Engineer: The target is a DUF1266 domain-containing protein from Enterococcaceae: MIEEILSFALLAELELLTKSTYLEKLDSYFITNSNNDLLLELEFMYENTNDAINKIFNSYFDNLDLQLFGKLLFQNIESIYLSNEFTINEFAQKMYLLWNLYIPYPINEKEPFWTLSYADDCLSYGDEKQTRFLYEKTFNYYH

The starting nanobody, numbered sequentially along its chain, is: QVQLQESGGGLVQAGGSLRLSCAASGNTSGILALGWYRQAPGKEREFVAAIANNGVTVYADSVKGRFTISRDNAKNTVYLQMNSLKPEDTAVYYCASERGTYWGQGTQVTVSS

Folding the sequences together gives this model.
Amino acid sequence: MIEEILSFALLAELELLTKSTYLEKLDSYFITNSNNDLLLELEFMYENTNDAINKIFNSYFDNLDLQLFGKLLFQNIESIYLSNEFTINEFAQKMYLLWNLYIPYPINEKEPFWTLSYADDCLSYGDEKQTRFLYEKTFNYYH
Amino acid sequence: QVQLQESGGGLVQAGGSLRLSCAASGNTSGILALGWYRQAPGKEREFVAAIANNGVTVYADSVKGRFTISRDNAKNTVYLQMNSLKPEDTAVYYCASERGTYWGQGTQVTVSS
């Protein structure tokens, strides 16, 4: 539940999915879990996905299933990557923000999340081929 | 159609109390939660408190221990009891449903020092 909501909130904040897509997912869980105080609070944070992300991490930092969260997050990111909707530079900027800004320390330093930082370094050096290899390696981690 | 009507705003001295009401009317069967926001002049709208149909509540940190949200199911009305009021609680208070689907027109609360 919370891992999927967090994944959709991150995707919406990065503009990889629409905010309405995130809100529909949140509502689907709230309808059947209306006694959950976190979900109630998120329903009243609907305008700011960054606040929702911070609230979830602050509330669930030690209890988050990182394997499930990473799998749900990167399944969607891989689909978007393969669609070629974004240039490599646009995609890399979103991956850098994901690693640097939205996933908190020390989670962002765990495998495979740290690989996003290395992929960005490679692109800044002009090595697009290595950057793409590292993204694909990150996606394959959850296959 | 859903209408949310706030009432109970006014002028009160610091340390005083005030009770706001939010009466919901129309086809309310799709509403899962009602809550309060407030907006002071020149500031962003801020969340205050919410209550789900089953009675679960959440509060902003700034009002915990001073404000109590409650629900009267027979009257289809949500209340905000505001105690130990401070000048910084001065704002227009808005009733809203989950995700801001429905909004009231707002009621002014003014806390004088």

Analyst: All structures and binding outcomes here are computed predictions, and none has been measured.

Engineer: Suppose we swap Leu34Met and Val58Ala into the binder. Would that be an upgrade for binding?

Analyst: No, a large predicted downgrade. In CDR2, Val58 rests against the target's Asp37, Leu40 and Glu41, and the shorter alanine no longer reaches Asp37. Position 34 only grazes target Phe44 either way. The binder also loses Arg45's salt bridge to target Glu47 and Arg99's packing against target Glu43. Thinner packing may contribute, but neither mutation is isolated.

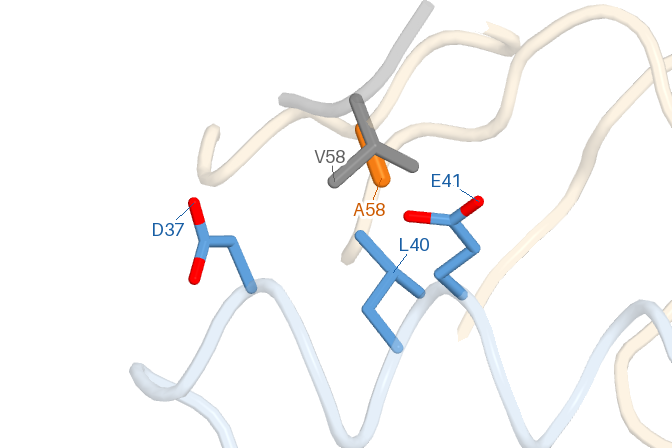
Val58Ala beside target Asp37, Leu40 and Glu41, with the old side chain gray, the new one orange and target residues blue. Only one of the repeated predictions is pictured each time, with dashes for its possible hydrogen bonds; the text counts only contacts that most of the models share.

Engineer: Do Ala50Leu and Val56Ile make this binder stickier?

Analyst: No, far less sticky in the prediction, with no reliable binding pose. Ala50 sits against target Leu40 and Phe44, and Val56 against target Asn35 and Asp37. Leucine may not fit where alanine's methyl group does.

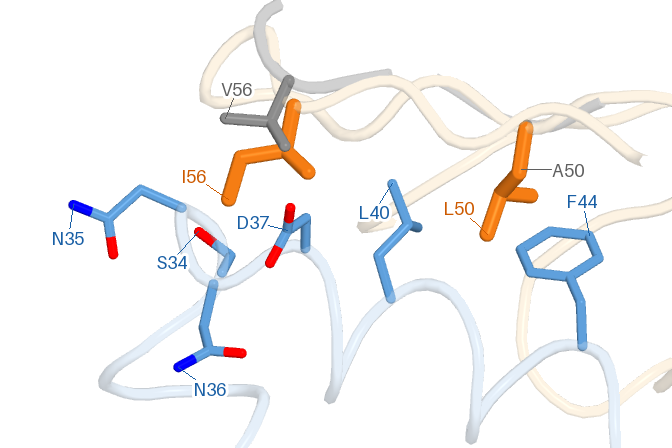
Val56Ile and Ala50Leu overlaid on the parent's pose, near target Asn35, Asp37, Leu40 and Phe44.

Engineer: What happens to binding if we go with Leu34Phe and Gly100Phe?

Analyst: Predicted binding gets much weaker. Phe100 in CDR3 leans on target Tyr46, which glycine hardly reaches, while position 34 stays marginal. Binder Glu98 gains contact with target Phe44, and binder Arg45 loses its salt bridge. These contacts don't explain so large a drop.

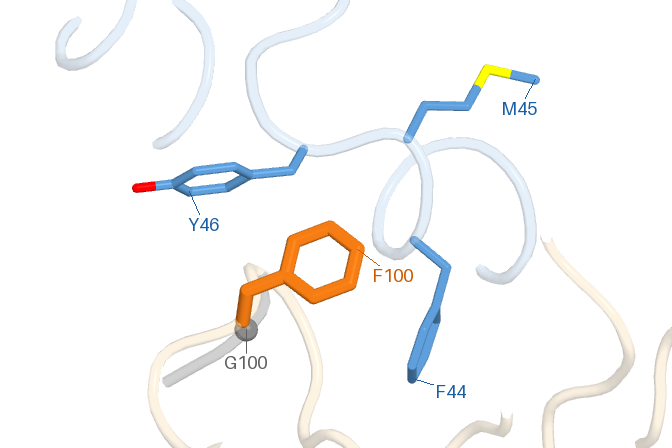
Gly100Phe beside target Phe44, Met45 and Tyr46.

Engineer: Is binding enhanced by Leu32Thr with Gly35Tyr?

Analyst: No, computed binding is greatly diminished, and the pose is uncertain. In CDR1, Leu32 covers the target's hydrophobic Phe30 and Ile31, while Gly35 just brushes its Phe44. Threonine offers less nonpolar surface, and tyrosine may find no room.

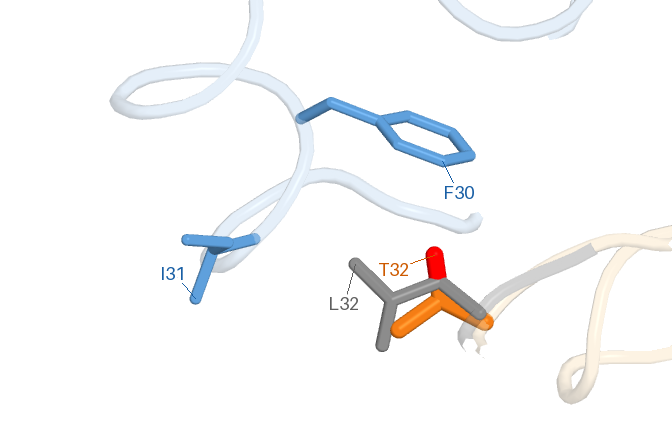
Leu32Thr overlaid on the parent's pose, near target Phe30 and Ile31.

Engineer: Would Thr57Ser and Ala96Arg be an upgrade?

Analyst: No, a predicted downgrade. Position 57 remains peripheral. Ala96 skims target Phe44, whereas arginine lies against target Tyr46. The binder's Tyr37 and Ser97 also gain contact with Tyr46, and its Glu98 with Phe44, but its Arg45 lets go of target Glu47 and its Arg99 of target Glu43. Why that trade is unfavorable is unclear.

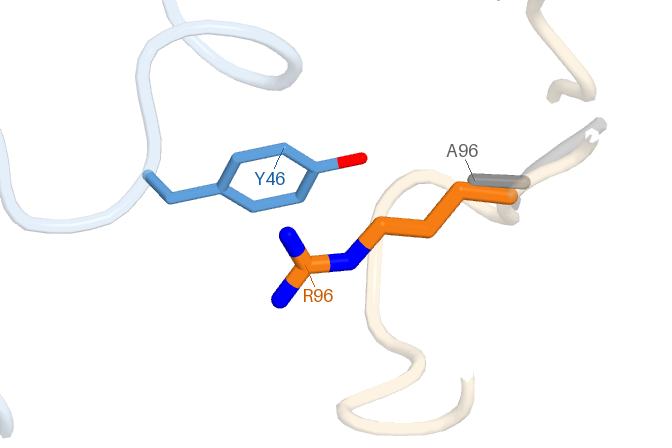
Ala96Arg beside target Tyr46.

Engineer: Do Val58Tyr and Arg99Asp make it stickier?

Analyst: No, it is modelled as far less sticky, without a dependable pose. Arg99 forms a salt bridge with target Asp27 and lies along the target's Leu23, Glu43 and Tyr46. Aspartate reverses the charge beside those acidic residues, probably causing repulsion. Tyrosine may also overfill Val58's place against target Leu40.

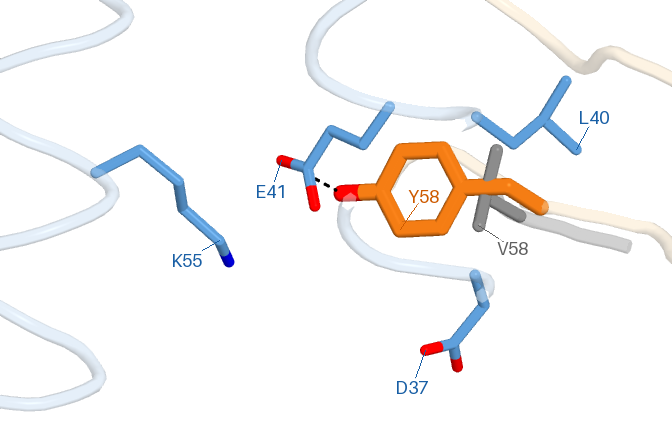
Val58Tyr with target Asp37, Leu40, Glu41 and Lys55.

Engineer: What happens if we go with Asn54Leu and Ser97Asp?

Analyst: Predicted binding improves, and this candidate becomes the parent sequence. Leu54 gives up asparagine's hydrogen bonds to target Ser34 but stays against target Asn35. Ser97 only grazes target Phe44, whereas Asp97 hydrogen-bonds through its backbone to target Tyr46. The binder's Tyr37 and Trp103 also close on Tyr46, and its Glu98 on Phe44.

Engaging these aromatic rings may outweigh the loss of binder Arg45's salt bridge and binder Arg99's hold on target Glu43. However, the Ala96Arg candidate makes a similar trade and fares worse, so the contacts are an incomplete explanation.

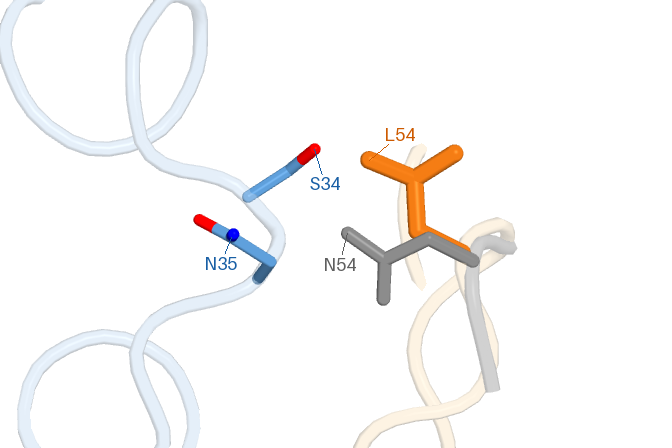
Asn54Leu beside target Ser34 and Asn35.

Engineer: Is binding enhanced by Asp97Gly with Arg99Tyr?

Analyst: No, it is predicted to be greatly diminished. Glycine keeps the backbone hydrogen bond to target Tyr46. Tyrosine still touches target Asp27 but, being neutral, cannot replace arginine's salt bridge. That lost charge pair is the likeliest cause, though glycine could also loosen the loop.

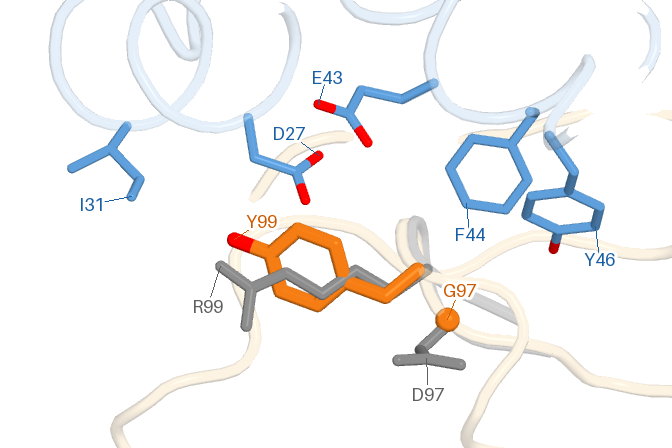
Arg99Tyr and Asp97Gly near target Asp27, Glu43 and Tyr46.

Engineer: Suppose we swap in Gly35His and Ala50Phe. Is that an upgrade?

Analyst: No, a steep computed downgrade, with no trustworthy pose. Both original residues are tiny and lie by target Phe44, with Ala50 also meeting target Leu40. Adding rings probably crowds the space that Phe44 occupies.

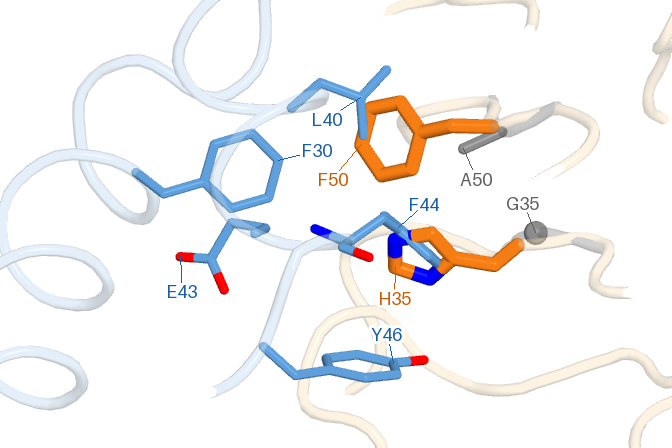
Ala50Phe and Gly35His overlaid on the parent's pose, near target Phe30, Leu40 and Phe44.

Engineer: Do Ala52Ser and Glu98Trp make the binder stickier?

Analyst: Yes, stickier by prediction, so both join the parent sequence. Ser52 keeps alanine's contact with target Leu40 and adds a hydrogen bond to the backbone of target Ser34. Binder Asn53 now bonds to Ser34 too. Trp98 retains glutamate's contacts with the target's Phe30, Glu43 and Phe44 and extends to its Asp27 and Ile31. Binder Arg99 stops packing against Asp27 but keeps the salt bridge.

A broad neutral ring plausibly suits this hydrophobic patch and its acidic edges better than a negative charge does, although the gain can't be assigned to either mutation alone.

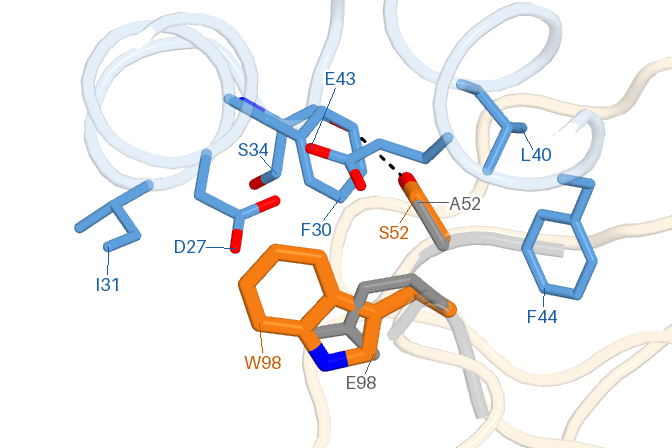
Glu98Trp and Ala52Ser with target Asp27, Phe30, Ile31, Ser34, Leu40, Glu43 and Phe44.

Engineer: What happens with Gly35Tyr and Val58Leu?

Analyst: Expected binding gets much weaker, and no clear pose emerges. Tyrosine again puts bulk where glycine leaves space beside target Phe44. Leucine may also fit target Asp37, Leu40 and Glu41 less neatly than valine.

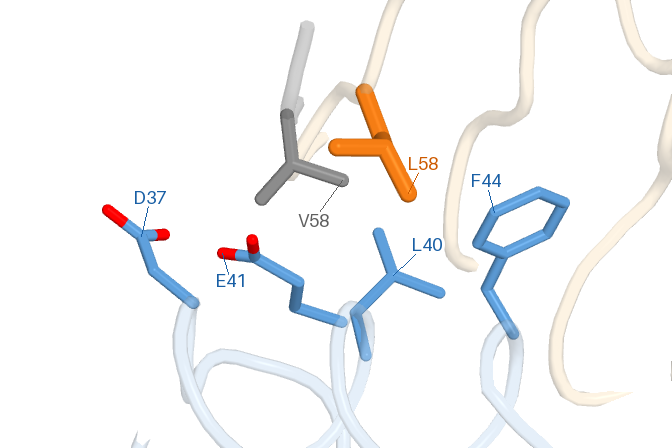
Val58Leu beside target Asp37, Leu40, Glu41 and Phe44.

Engineer: Is binding enhanced by Leu32Gln with Ser52Leu?

Analyst: No, modelled binding is sharply diminished, and the binder can't be placed reliably. Glutamine would bring a polar amide to leucine's spot on target Phe30 and Ile31. Leu52 adds bulk by target Leu40 and lacks serine's hydroxyl for bonding to target Ser34. Either could hurt.

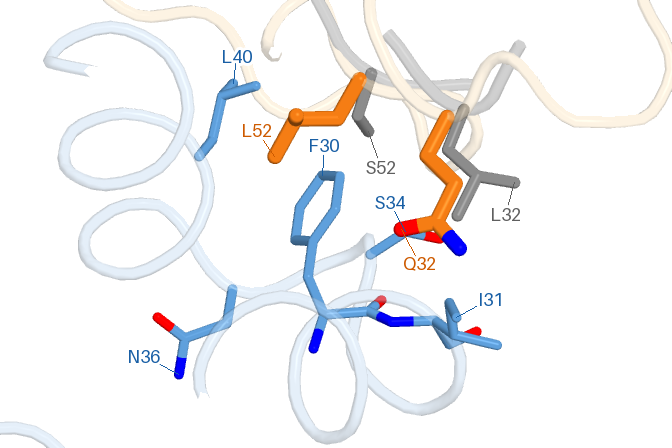
Ser52Leu and Leu32Gln overlaid on the parent's pose, near target Phe30, Ile31, Ser34 and Leu40.

Engineer: Would swapping in Ser52Asn and Ala96Ser be an upgrade?

Analyst: No, a large predicted downgrade. Asn52 preserves serine's contacts with target Ser34 and Leu40, and Ser96 turns a glancing contact with target Tyr46 into a hydrogen bond. Binder Leu54 gains contact with Ser34, but binder Asn53 loses its bond there and binder Ala33 leaves target Phe30. The larger asparagine may displace its neighbors, though the contacts hardly account for the size of the loss.

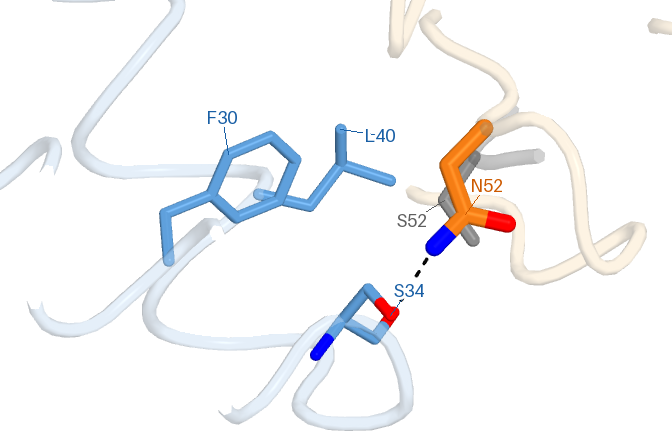
Ser52Asn beside target Phe30, Ser34 and Leu40.

Engineer: Do Asp97Ile and Arg99Asn make it stickier?

Analyst: No, less sticky, as computed. The backbone bond from position 97 to target Tyr46 survives again, but the short, neutral Asn99 scarcely reaches target Asp27. As with tyrosine there, the missing salt bridge is the probable cost.

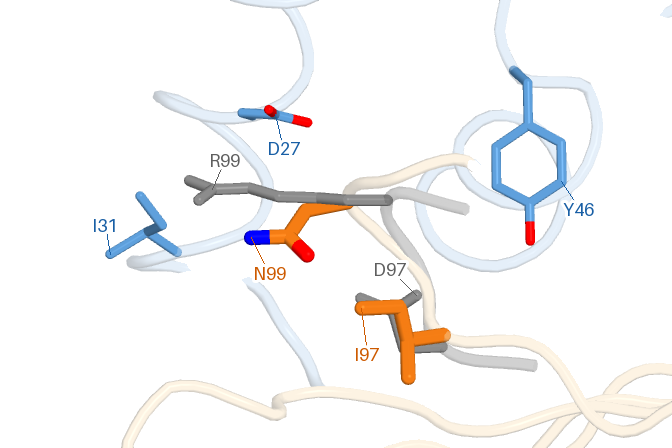
Arg99Asn and Asp97Ile near target Asp27, Ile31 and Tyr46.

Engineer: What happens if we go with Ala33Trp and Leu54Ile?

Analyst: Predicted binding gets far weaker, with the pose unresolved. Ala33 is tucked against target Phe30 and Phe44, where tryptophan probably cannot fit. Exchanging leucine for isoleucine by target Asn35 looks milder, but its effect isn't separated out.

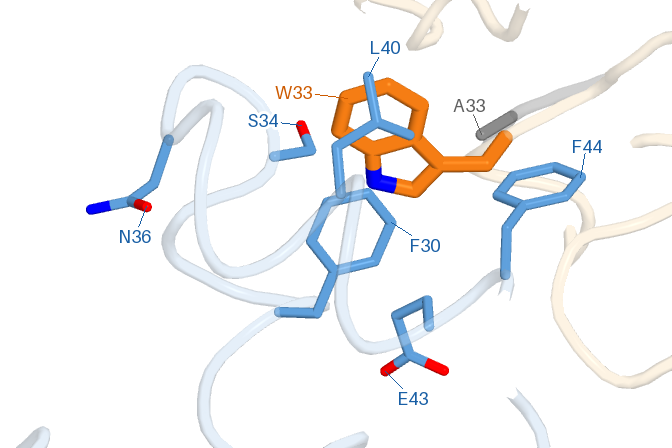
Ala33Trp overlaid on the parent's pose, near target Phe30, Leu40 and Phe44.

Engineer: Is binding enhanced by Gly35Asp with Ser52Thr?

Analyst: No, it is greatly diminished in the prediction, which offers no convincing pose. Aspartate may bury a charge in the space glycine leaves by target Phe44. Threonine keeps a hydroxyl, but its extra methyl could disturb serine's fit against target Ser34 and Leu40.

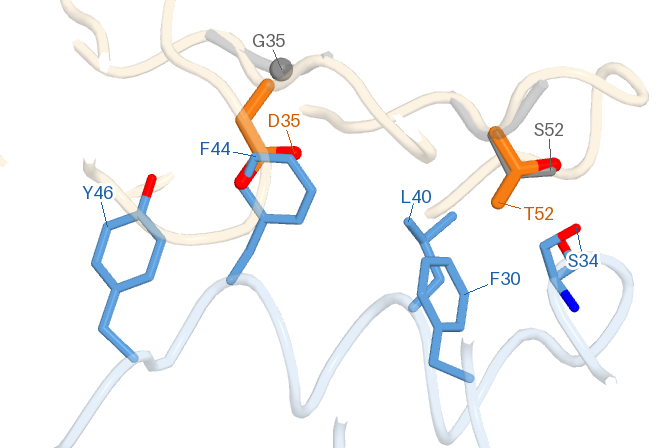
Ser52Thr and Gly35Asp overlaid on the parent's pose, near target Ser34, Leu40 and Phe44.

Engineer: Suppose we swap in Leu34Ile and Leu54Ala. Would that be an upgrade?

Analyst: No, more of a wash in predicted binding, so the parent sequence stays. Ile34 brushes target Phe44 just as leucine does, and Ala54 still meets target Asn35. This suggests that leucine's bulk at position 54 isn't essential.

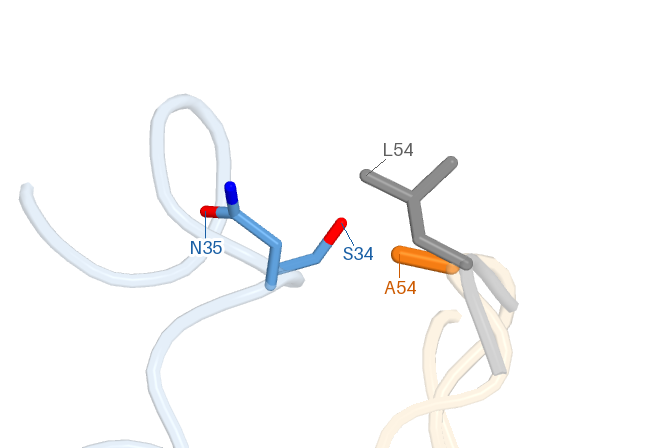
Leu54Ala beside target Ser34 and Asn35.

Engineer: Do Ala50Ser and Arg99Tyr make the binder stickier?

Analyst: No, it is expected to be far less sticky, and its placement is uncertain. Serine would put a hydroxyl where alanine meets the nonpolar target residues Leu40 and Phe44, while tyrosine removes the charge that pairs with target Asp27. The earlier Arg99Tyr candidate keeps a pose, hinting that Ala50Ser adds harm, though the two candidates differ elsewhere too.

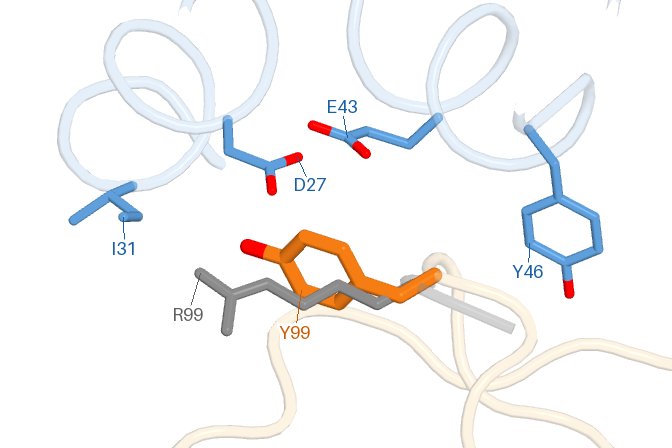
Arg99Tyr overlaid on the parent's pose, near target Asp27, Ile31, Glu43 and Tyr46.

Engineer: Which design comes out best overall?

Analyst: The one carrying Ala52Ser, Asn54Leu, Ser97Asp and Glu98Trp. It has a confidently modelled interface and is predicted to bind far better than the starting nanobody: QVQLQESGGGLVQAGGSLRLSCAASGNTSGILALGWYRQAPGKEREFVAAISNLGVTVYADSVKGRFTISRDNAKNTVYLQMNSLKPEDTAVYYCADWRGTYWGQGTQVTVSS

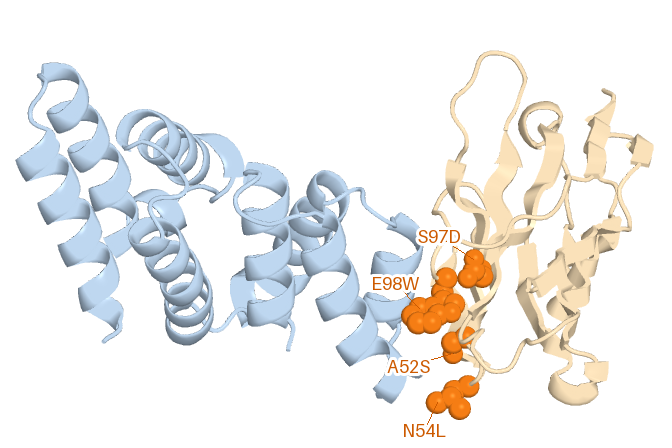
The whole final complex, with the target pale blue, the binder pale orange and side chains that differ from the start as orange spheres.

Engineer: So what does this target want from a binder?

Analyst: The predictions favor close coverage of its hydrophobic surface. The binder's Leu32 and Trp98 cover target Phe30 and Ile31, its framework residues Tyr37, Phe47 and Trp103 gather around target Phe44 and Tyr46, and its Val56 and Val58 lie along the stretch from target Asn35 to Glu41. Small residues at binder positions 33, 35 and 50 appear to leave room for target Phe44.

They also favor a positive Arg99 opposite target Asp27, and a compact Ser52 that joins binder Asn53 in hydrogen-bonding to target Ser34. Binder position 97 bonds to target Tyr46 through its backbone, and position 54 seems to accept leucine or alanine.

Because the mutations come in pairs, these individual preferences are inferences. With that limit, the predictions argue against bulk at binder positions 33, 35, 50 and 52, polar groups at 32 and 50, a charge at 35, resizing Val58, and removing the positive charge at 99.